Reshaping an antibody Fv against a PilZ domain protein

The starting design is an antibody Fv modelled against a PilZ domain-containing protein from Rhizobiaceae. All structures here, and every gain or loss in binding, come from computation rather than experiment.

Target: MEQPDRRRQPRLRALKAGRAILPGGHSTFDCMIRNLSPLGAKVSFESTADIPPQFRLRLEDGTTHDCAVKWRSPREIGVEFLDALAS

Starting design: VH: QVQLVQSGAEVKKPGSSVKVSCKASGGSLSYLTISWVRQAPGQGLEWMGRITFPFGTTNYAQKFQGRVTITADKSTSTAYMELSSLRSEDTAVYYCARHYYGKSGNYSPLAYWGQGTLVTVSS VL: DIQMTQSPSSVSASVGDRVTITCRASQGINNFLAWYQQTPGKAPKLLIYAASSLQSGVPSRFSGSGSGTDFTLTISSLQPEDFATYYCQQSHIVPYTFGPGTKVDIK

The predicted pose of the binder on its target:
């Protein structure tokens, strides 16, 4: 999704299904990904209470990201992709 | 309490490599994340890179890409920074610093710092 | 990369003075901004995180404000131990760049 001009109407945000995989690989949580960018995303969960400060995010297309939590609300987490390349 | 203890000062010749260690102790060591920051004499702070221990994930400032390697040993809670192809302008104090990471998930700043390691590069 | 600038580069001040230091980011960083104090020969010490949150153990004379691109550190009444160099740092996008520093000297 692209917003090249601030005078344009808001872009629709694509929702993608995903799975949060906790370190060690024994626990996973279903999630929905929004505001996806090369550097991070907003990730929705049924509950964020059990999501650790770092986790691996897997999207439906097989793409994975190592994530650190930047902010947290009861149902949403903003993440930085730790494996992203700096531009 | 929370401590970061770095290896001792080193004197190196141009073209060689240096490897500095940083051992973390105290507090929760889960989700340990260490940044390396250097400071040349009389100069400001320069962020070099970071490693996270759970996945071993690294990120480097572009200036150091190809010359810096940051690694971790989870069993000893120790991070290492190796800088290769040393030049005289690499003379600096090298700090490791630990990100503090609260449960609310704010990006933690560099809350805890090692004592620094002076690396002198001279002929 | 996000460039960080600070103003002024140095300031001469007396004990009891109010000191204001500004930091500017080349693009929006929301509130992912920290302030550090460094005295000569020592490692930096965290003062403020998340633009305005005071780190545990830091005196209340230190305060931070701002969001987006423009940020301010204020020392309401300068004490002898506050003569140091102050750095801002953004943690929004890697590399987590520092500002160039502001030296606060005794007048």
């Amino acid at each position: 999704m692209e917003q090249p001009d601030r005078r344009r109407q808001p872009r629709l945000r694509a929702l993608k299904a995903g799975r949060a995989i906790l370190p060690g690989g024994h626990s996973t949580f279903d999630c929905m990904i929004r505001n996806l960018s090369p550097l991070g995303a907003k990730v929705s969960f049924e509950s964020t209470a059990d999501i650790p400060p770092q986790f691996r995010l897997r999207l439906e297309d097989g793409t994975t990201h190592d994530c650190a939590v930047k902010w947290r609300s009861p149902r949403e987490i903003g993440v930085e992709f730790l494996d992203a390349l700096a531009s | 309490q929370v401590q970061l203890v770095q290896s001792g000062a080193e004197v190196k010749k141009p073209g060689s490599s240096v490897k500095v260690s940083c051992k973390a102790s105290g507090g929760s060591l889960s989700y340990l994340t260490i940044s390396w920051v250097r400071q040349a004499p009389g100069q400001g702070l320069e962020w070099m890179g970071r490693i996270t221990f759970p996945f071993g994930t690294t990120n480097y400032a572009q200036k150091f890409q190809g010359r810096v390697t940051i690694t971790a040993d989870k069993s000893t809670s120790t991070a290492y920074m190796e800088l290769s192809s040393l030049r005289s302008e690499d003379t600096a104090v090298y700090y490791c610093a630990r990100h503090y990471y609260g449960k609310s998930g704010n990006y933690s700043p560099l809350a805890y710092w090692g004592q620094g390691t002076l690396v002198t590069v001279s002929s | 990369d996000i460039q960080m600038t600070q103003s002024p580069s140095s300031v001469s001040a007396s004990v009891g003075d109010r000191v204001t230091i500004t930091c500017r980011a080349s693009q929006g960083i929301n509130n992912f901004l920290a302030w550090y104090q460094q005295t000569p020969g020592k490692a930096p010490k965290l003062l403020i995180y998340a633009a305005s949150s005071l780190q545990s153990g830091v005196p209340s004379r230190f305060s931070g404000s701002g969001s987006g691109t423009d940020f301010t550190l204020t020392i309401s009444s300068l004490q002898p131990e506050d003569f140091a160099t102050y750095y801002c740092q953004q943690s929004h996008i890697v590399p987590y760049t520092f500002g160039p520093g502001t030296k606060v000297d005794i007048k």

Numbering runs sequentially along each chain, and binder residues are marked VH or VL. The first two VH loops cover target P23, the stretch from P52 to R56, and L82. The third, CDR-H3, forms backbone hydrogen bonds with the target strand carrying K70, W71 and R72. Target E80 takes a salt bridge from VH R50 and a hydrogen bond from VL Y96. Each step is compared with the working design, the best one so far.

What does VL V94I do? The valine, in CDR-L3, only grazes target E80.

Prediction: The change is neutral, and the valine stays. Isoleucine rests against target L85, while VH K103 loses a backbone hydrogen bond to target R72. The extra methyl group seems to fit without adding much.

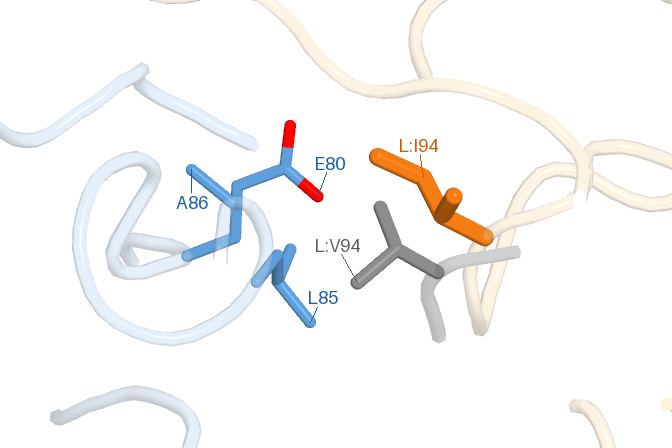
VL V94I near target E80, L85 and A86, with the old side chain in gray, the new one in orange and target residues in blue. Only one of the repeated predictions is pictured each time, with dashes for its possible hydrogen bonds; a bond that most other predictions lack is treated as absent in the text.

How does VH Y101K fare? This CDR-H3 tyrosine lies against target P53.

Prediction: Computed affinity falls sharply, and no reliable pose emerges. Lysine removes a ring that suits proline and brings a positive charge near target K70, either of which could be costly.

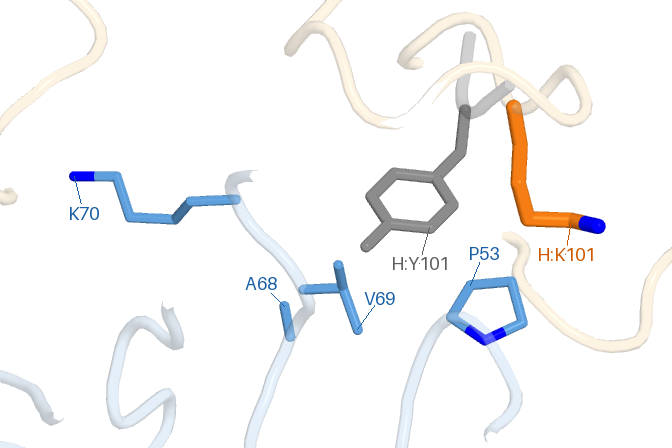
VH Y101K overlaid on the working design's pose, with target P53, A68, V69 and K70.

What about VH T52N/F55P/Y101L/Y107L? In CDR-H2, VH T52 touches target Q54 and L82, and VH F55 spreads over target P23, Q54, F55, R56 and D66. VH Y101 meets target P53, while VH Y107 contacts target A68, K70 and E80 and bonds to the K70 backbone.

Prediction: The set is computed to be strongly unfavorable, with no dependable placement on the target. Losing three aromatic rings probably strips away much of the packing, though no single change can be blamed.

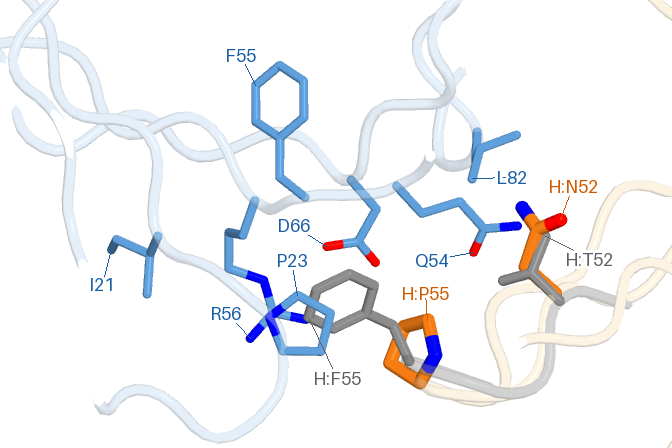
VH F55P and T52N overlaid on the working design's pose, with target residues including P23, Q54, R56, D66 and L82.

What follows from VH N106Y with VL F32Y? VH N106 shares a backbone hydrogen bond with target K70, and VL F32, in CDR-L1, leans on the same lysine.

Prediction: Modelled affinity rises, and this becomes the working design. Both tyrosines pack against target W71, and VL Y32 also hydrogen-bonds to it while keeping its K70 contact. The backbone bond to target R72 passes from VH K103 to VH G105. Surrounding the tryptophan with rings is a plausible source of the gain, but the two changes are not separated.

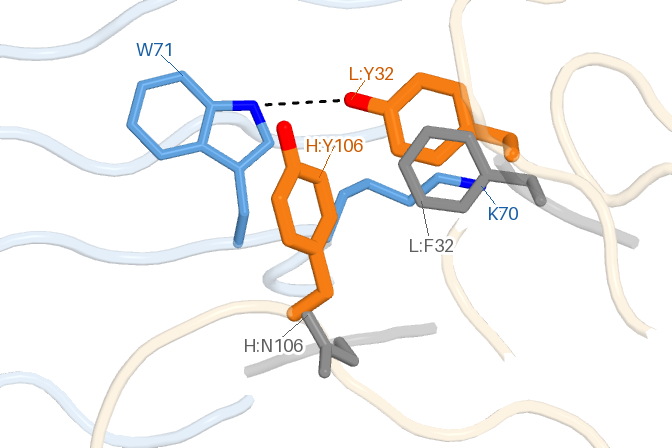
VL F32Y and VH N106Y beside target K70 and W71.

How does the design respond to VH Y101N/Y107P? VH Y101 sits on target P53, and VH Y107 now holds target K70 through packing and hydrogen bonds, including one between backbones.

Prediction: The pair is predicted to be severely deleterious, and the pose becomes uncertain. Two rings are gone, and proline has no backbone NH to donate, so the loop may no longer pair with the target strand.

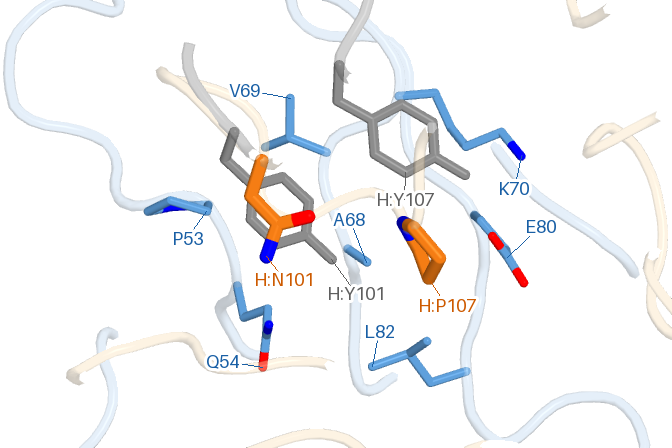
VH Y107P and Y101N overlaid on the working design's pose, with target residues including P53, A68, V69 and K70.

What happens with VH L32F and VL H92L? Both old residues are marginal: the CDR-H1 leucine brushes target Q54, and the CDR-L3 histidine brushes target K70.

Prediction: Predicted affinity falls, so neither change is kept. Neither new side chain finds a lasting contact, although VH Q65 gains a hydrogen bond to target S87. The contacts do not clearly explain the loss.

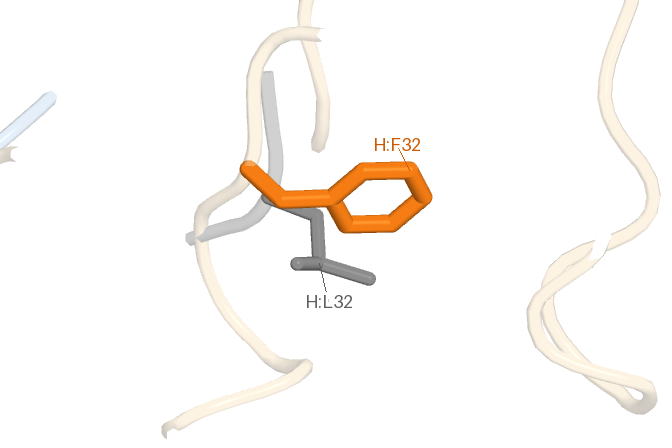
VH L32F, with no target residue near enough to be drawn.

What is the effect of VH P54V? This CDR-H2 proline packs against target P23 and Q54.

Prediction: The change is computed to be favorable and joins the working design. Valine keeps both contacts, and its neighbor VH F55 now reaches target L82. Releasing the proline's backbone constraint may let the loop settle while preserving a small nonpolar side chain.

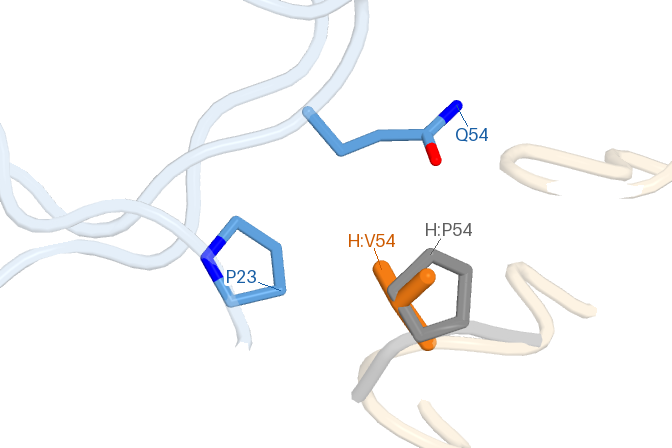
VH P54V next to target P23 and Q54.

Where does VH Y31N/T52N/F55G/N59D lead? VH Y31 covers target P23, P52, P53 and Q54, with a backbone hydrogen bond to Q54. VH T52 and F55 both touch target Q54 and L82, with the phenylalanine extending to target F55, R56 and D66. VH N59 bonds to the target L82 backbone and touches L85.

Prediction: Expected affinity drops steeply, and no convincing pose is found. Removing two broadly packed rings is a likely cause, though the other two changes may contribute.

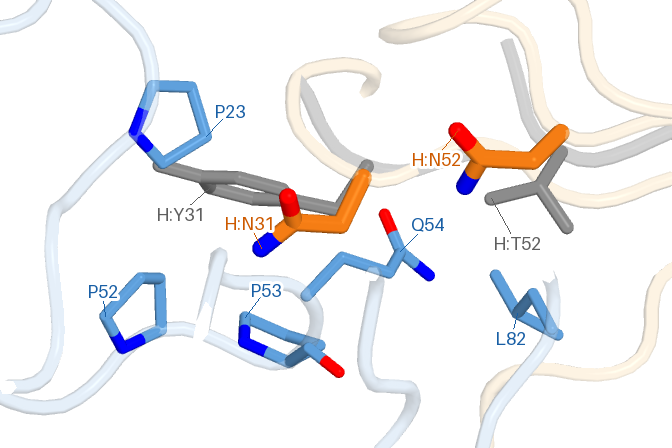
VH Y31N and T52N overlaid on the working design's pose, with target P23, P52, P53, Q54 and L82.

What comes of VH T57I/Y101L/G105Y/Y107W? VH T57, Y101 and Y107 rest on target L82, P53 and K70 respectively, and VH G105 pairs with the target R72 backbone.

Prediction: Together they are predicted to be highly deleterious. The new residues all find partners: VH I57 reaches target D66 and L82, VH L101 keeps P53, VH Y105 meets W71, and VH W107 bonds to the K70 backbone. However, the backbone bond to target R72 shifts back to VH K103, VH V54 loses target Q54, and VH F55 loses target R56. The added bulk may disturb the fit of both loops.

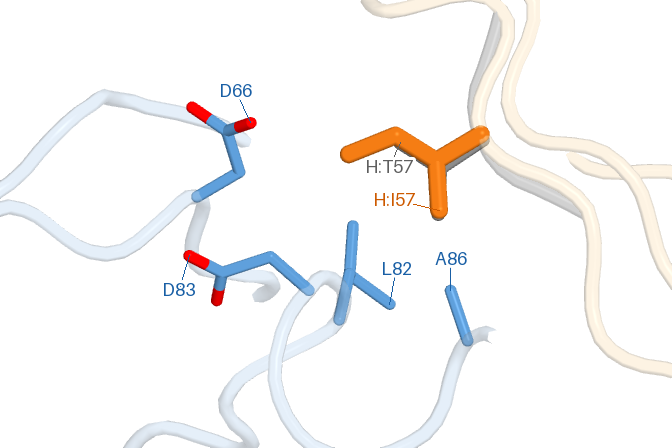
VH T57I with target D66, L82, D83 and A86.

And VH Y101M on its own? The tyrosine's partner is still target P53.

Prediction: Computed affinity is about level, and the tyrosine is retained. Methionine lies against target R72, while VH Y107 leaves target K70 to cover P53, and VH Y31 loses its backbone bond to target Q54. A ring is evidently not essential here. Since lysine is similarly long and flexible, its earlier penalty probably owes more to charge.

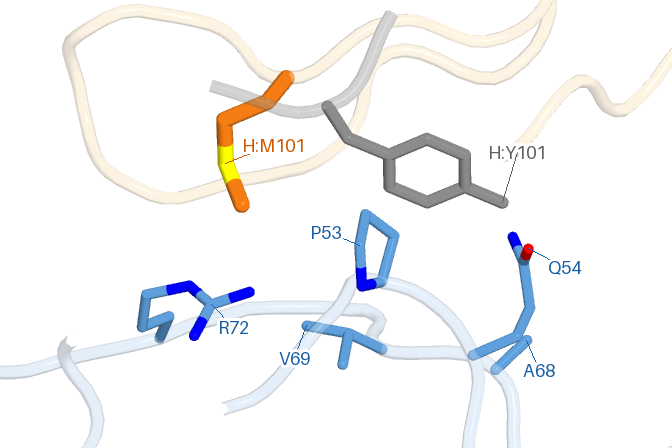
VH Y101M among target P53, Q54, A68, V69 and R72.

How do VH T57L and VL H92K perform together? The threonine contacts target L82, and the histidine is just within reach of target K70.

Prediction: This combination is computed to be unfavorable and is set aside. VH L57 touches target D66, L82 and D83, while VL K92 only skims target K70. Placing leucine against two acids, or one lysine near another, could account for the decline.

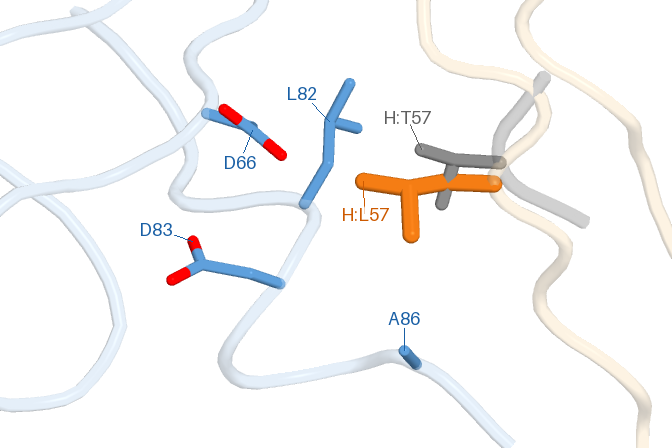
VH T57L alongside target D66, L82, D83 and A86.

What does VH T52D/Y101N/G105S/Y107P bring? VH T52 packs with target Q54 and L82, VH Y101 with P53, and VH Y107 with K70. VH G105 supplies the backbone bond to target R72.

Prediction: Modelled affinity falls a long way, and the Fv adopts a different pose. VH D52 now bonds to target W71, VH N101 and S105 bond to target K70, and VH P107 has no stable partner. These polar contacts apparently cannot replace the original packing and backbone pairing.

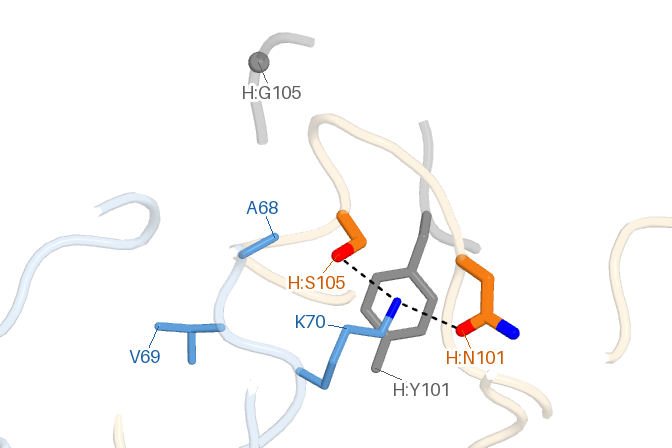
VH Y101N and G105S near target A68, V69 and K70, with the earlier binder overlaid on the variant's pose.

How does VL V94I behave in the current working design? Here the valine already packs against target L85.

Prediction: It is again predicted to be neutral and is not adopted. Isoleucine makes only a glancing contact with target L85, suggesting that valine is large enough.

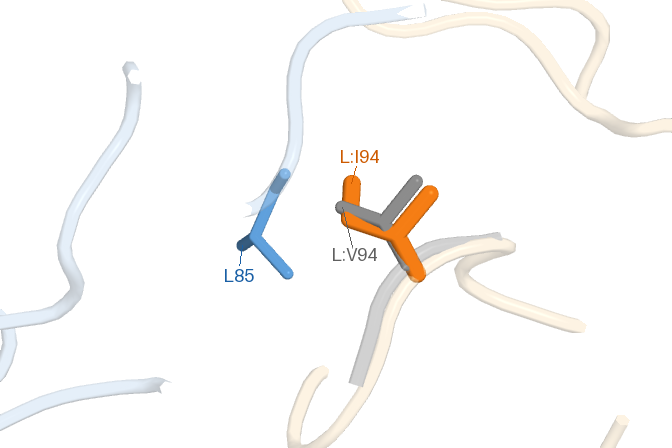
VL V94I beside target L85.

What is the result of VH Y31K with VL I93W? VH Y31 spans target P23, P52, P53 and Q54 and bonds to Q54 through the backbone. VL I93 touches target L39.

Prediction: The pair is computed to be very unfavorable, leaving no trustworthy pose. Lysine is probably a poor substitute for a ring lying across prolines, but the bulky tryptophan could also be responsible.

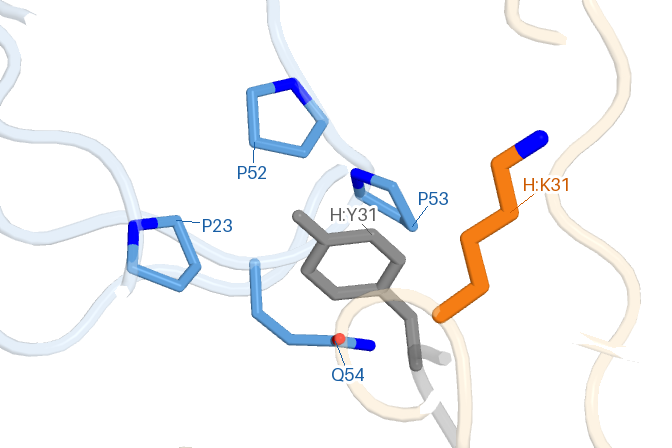
VH Y31K with target P23, P52, P53 and Q54.

What about VH Y100D with VL N30R/Y32F/H92E? VH Y100 and VL N30 have no consistent target contact. VL Y32 packs on target K70 and W71 and hydrogen-bonds to W71, while VL H92 lightly touches K70.

Prediction: The set is predicted to be beneficial and becomes the working design. VL E92 forms a salt bridge and a backbone hydrogen bond with target K70. VL F32 keeps both packing contacts without the hydrogen bond, and VH Y107 gains target P53. VL R30 only grazes target W71, and VH D100 has no steady partner. The salt bridge is an appealing explanation, consistent with the poorer variants carrying leucine or lysine there, but no step isolates it.

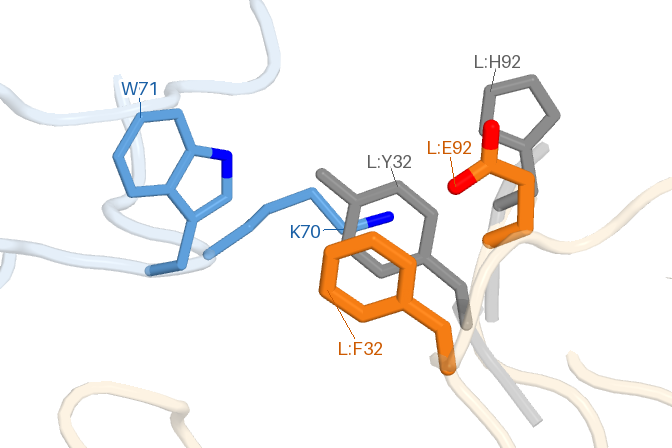
VL Y32F and H92E with target K70 and W71.

That design is the best overall, with a confidently modelled interface and a predicted affinity far above the start. It carries VH P54V/Y100D/N106Y and VL N30R/H92E, with VL position 32 back at phenylalanine.

Final design: VH: QVQLVQSGAEVKKPGSSVKVSCKASGGSLSYLTISWVRQAPGQGLEWMGRITFVFGTTNYAQKFQGRVTITADKSTSTAYMELSSLRSEDTAVYYCARHDYGKSGYYSPLAYWGQGTLVTVSS VL: DIQMTQSPSSVSASVGDRVTITCRASQGIRNFLAWYQQTPGKAPKLLIYAASSLQSGVPSRFSGSGSGTDFTLTISSLQPEDFATYYCQQSEIVPYTFGPGTKVDIK

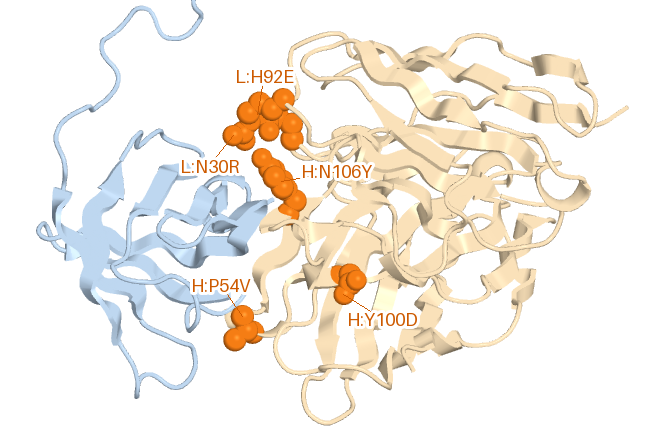
The whole final complex, with the target in pale blue, the binder in pale orange and side chains that differ from the start as orange spheres.

Against this target, the predictions favor aromatic cover on two patches. Around target P23, P53, Q54 and L82, that means keeping VH Y31 and F55, with compact VH T52 and T57 and valine rather than proline at VH 54. Around target K70 and W71, it means VH Y106 and Y107 plus phenylalanine or tyrosine at VL 32. Only the valine's benefit is shown by a single change.

The favored design also pairs VH G105 and Y107 with the target backbone at R72 and K70, and offers an acid at VL 92 to target K70. It retains VH R50 and VL Y96 at target E80, although neither is varied. VH 101 accepts tyrosine or methionine, and VL 94 valine or isoleucine. The predictions argue against lysine at VH 101 and, less directly, against lysine at VH 31 or VL 92, proline at VH 107, larger nonpolar residues at VH 57, and removing several interface rings at once.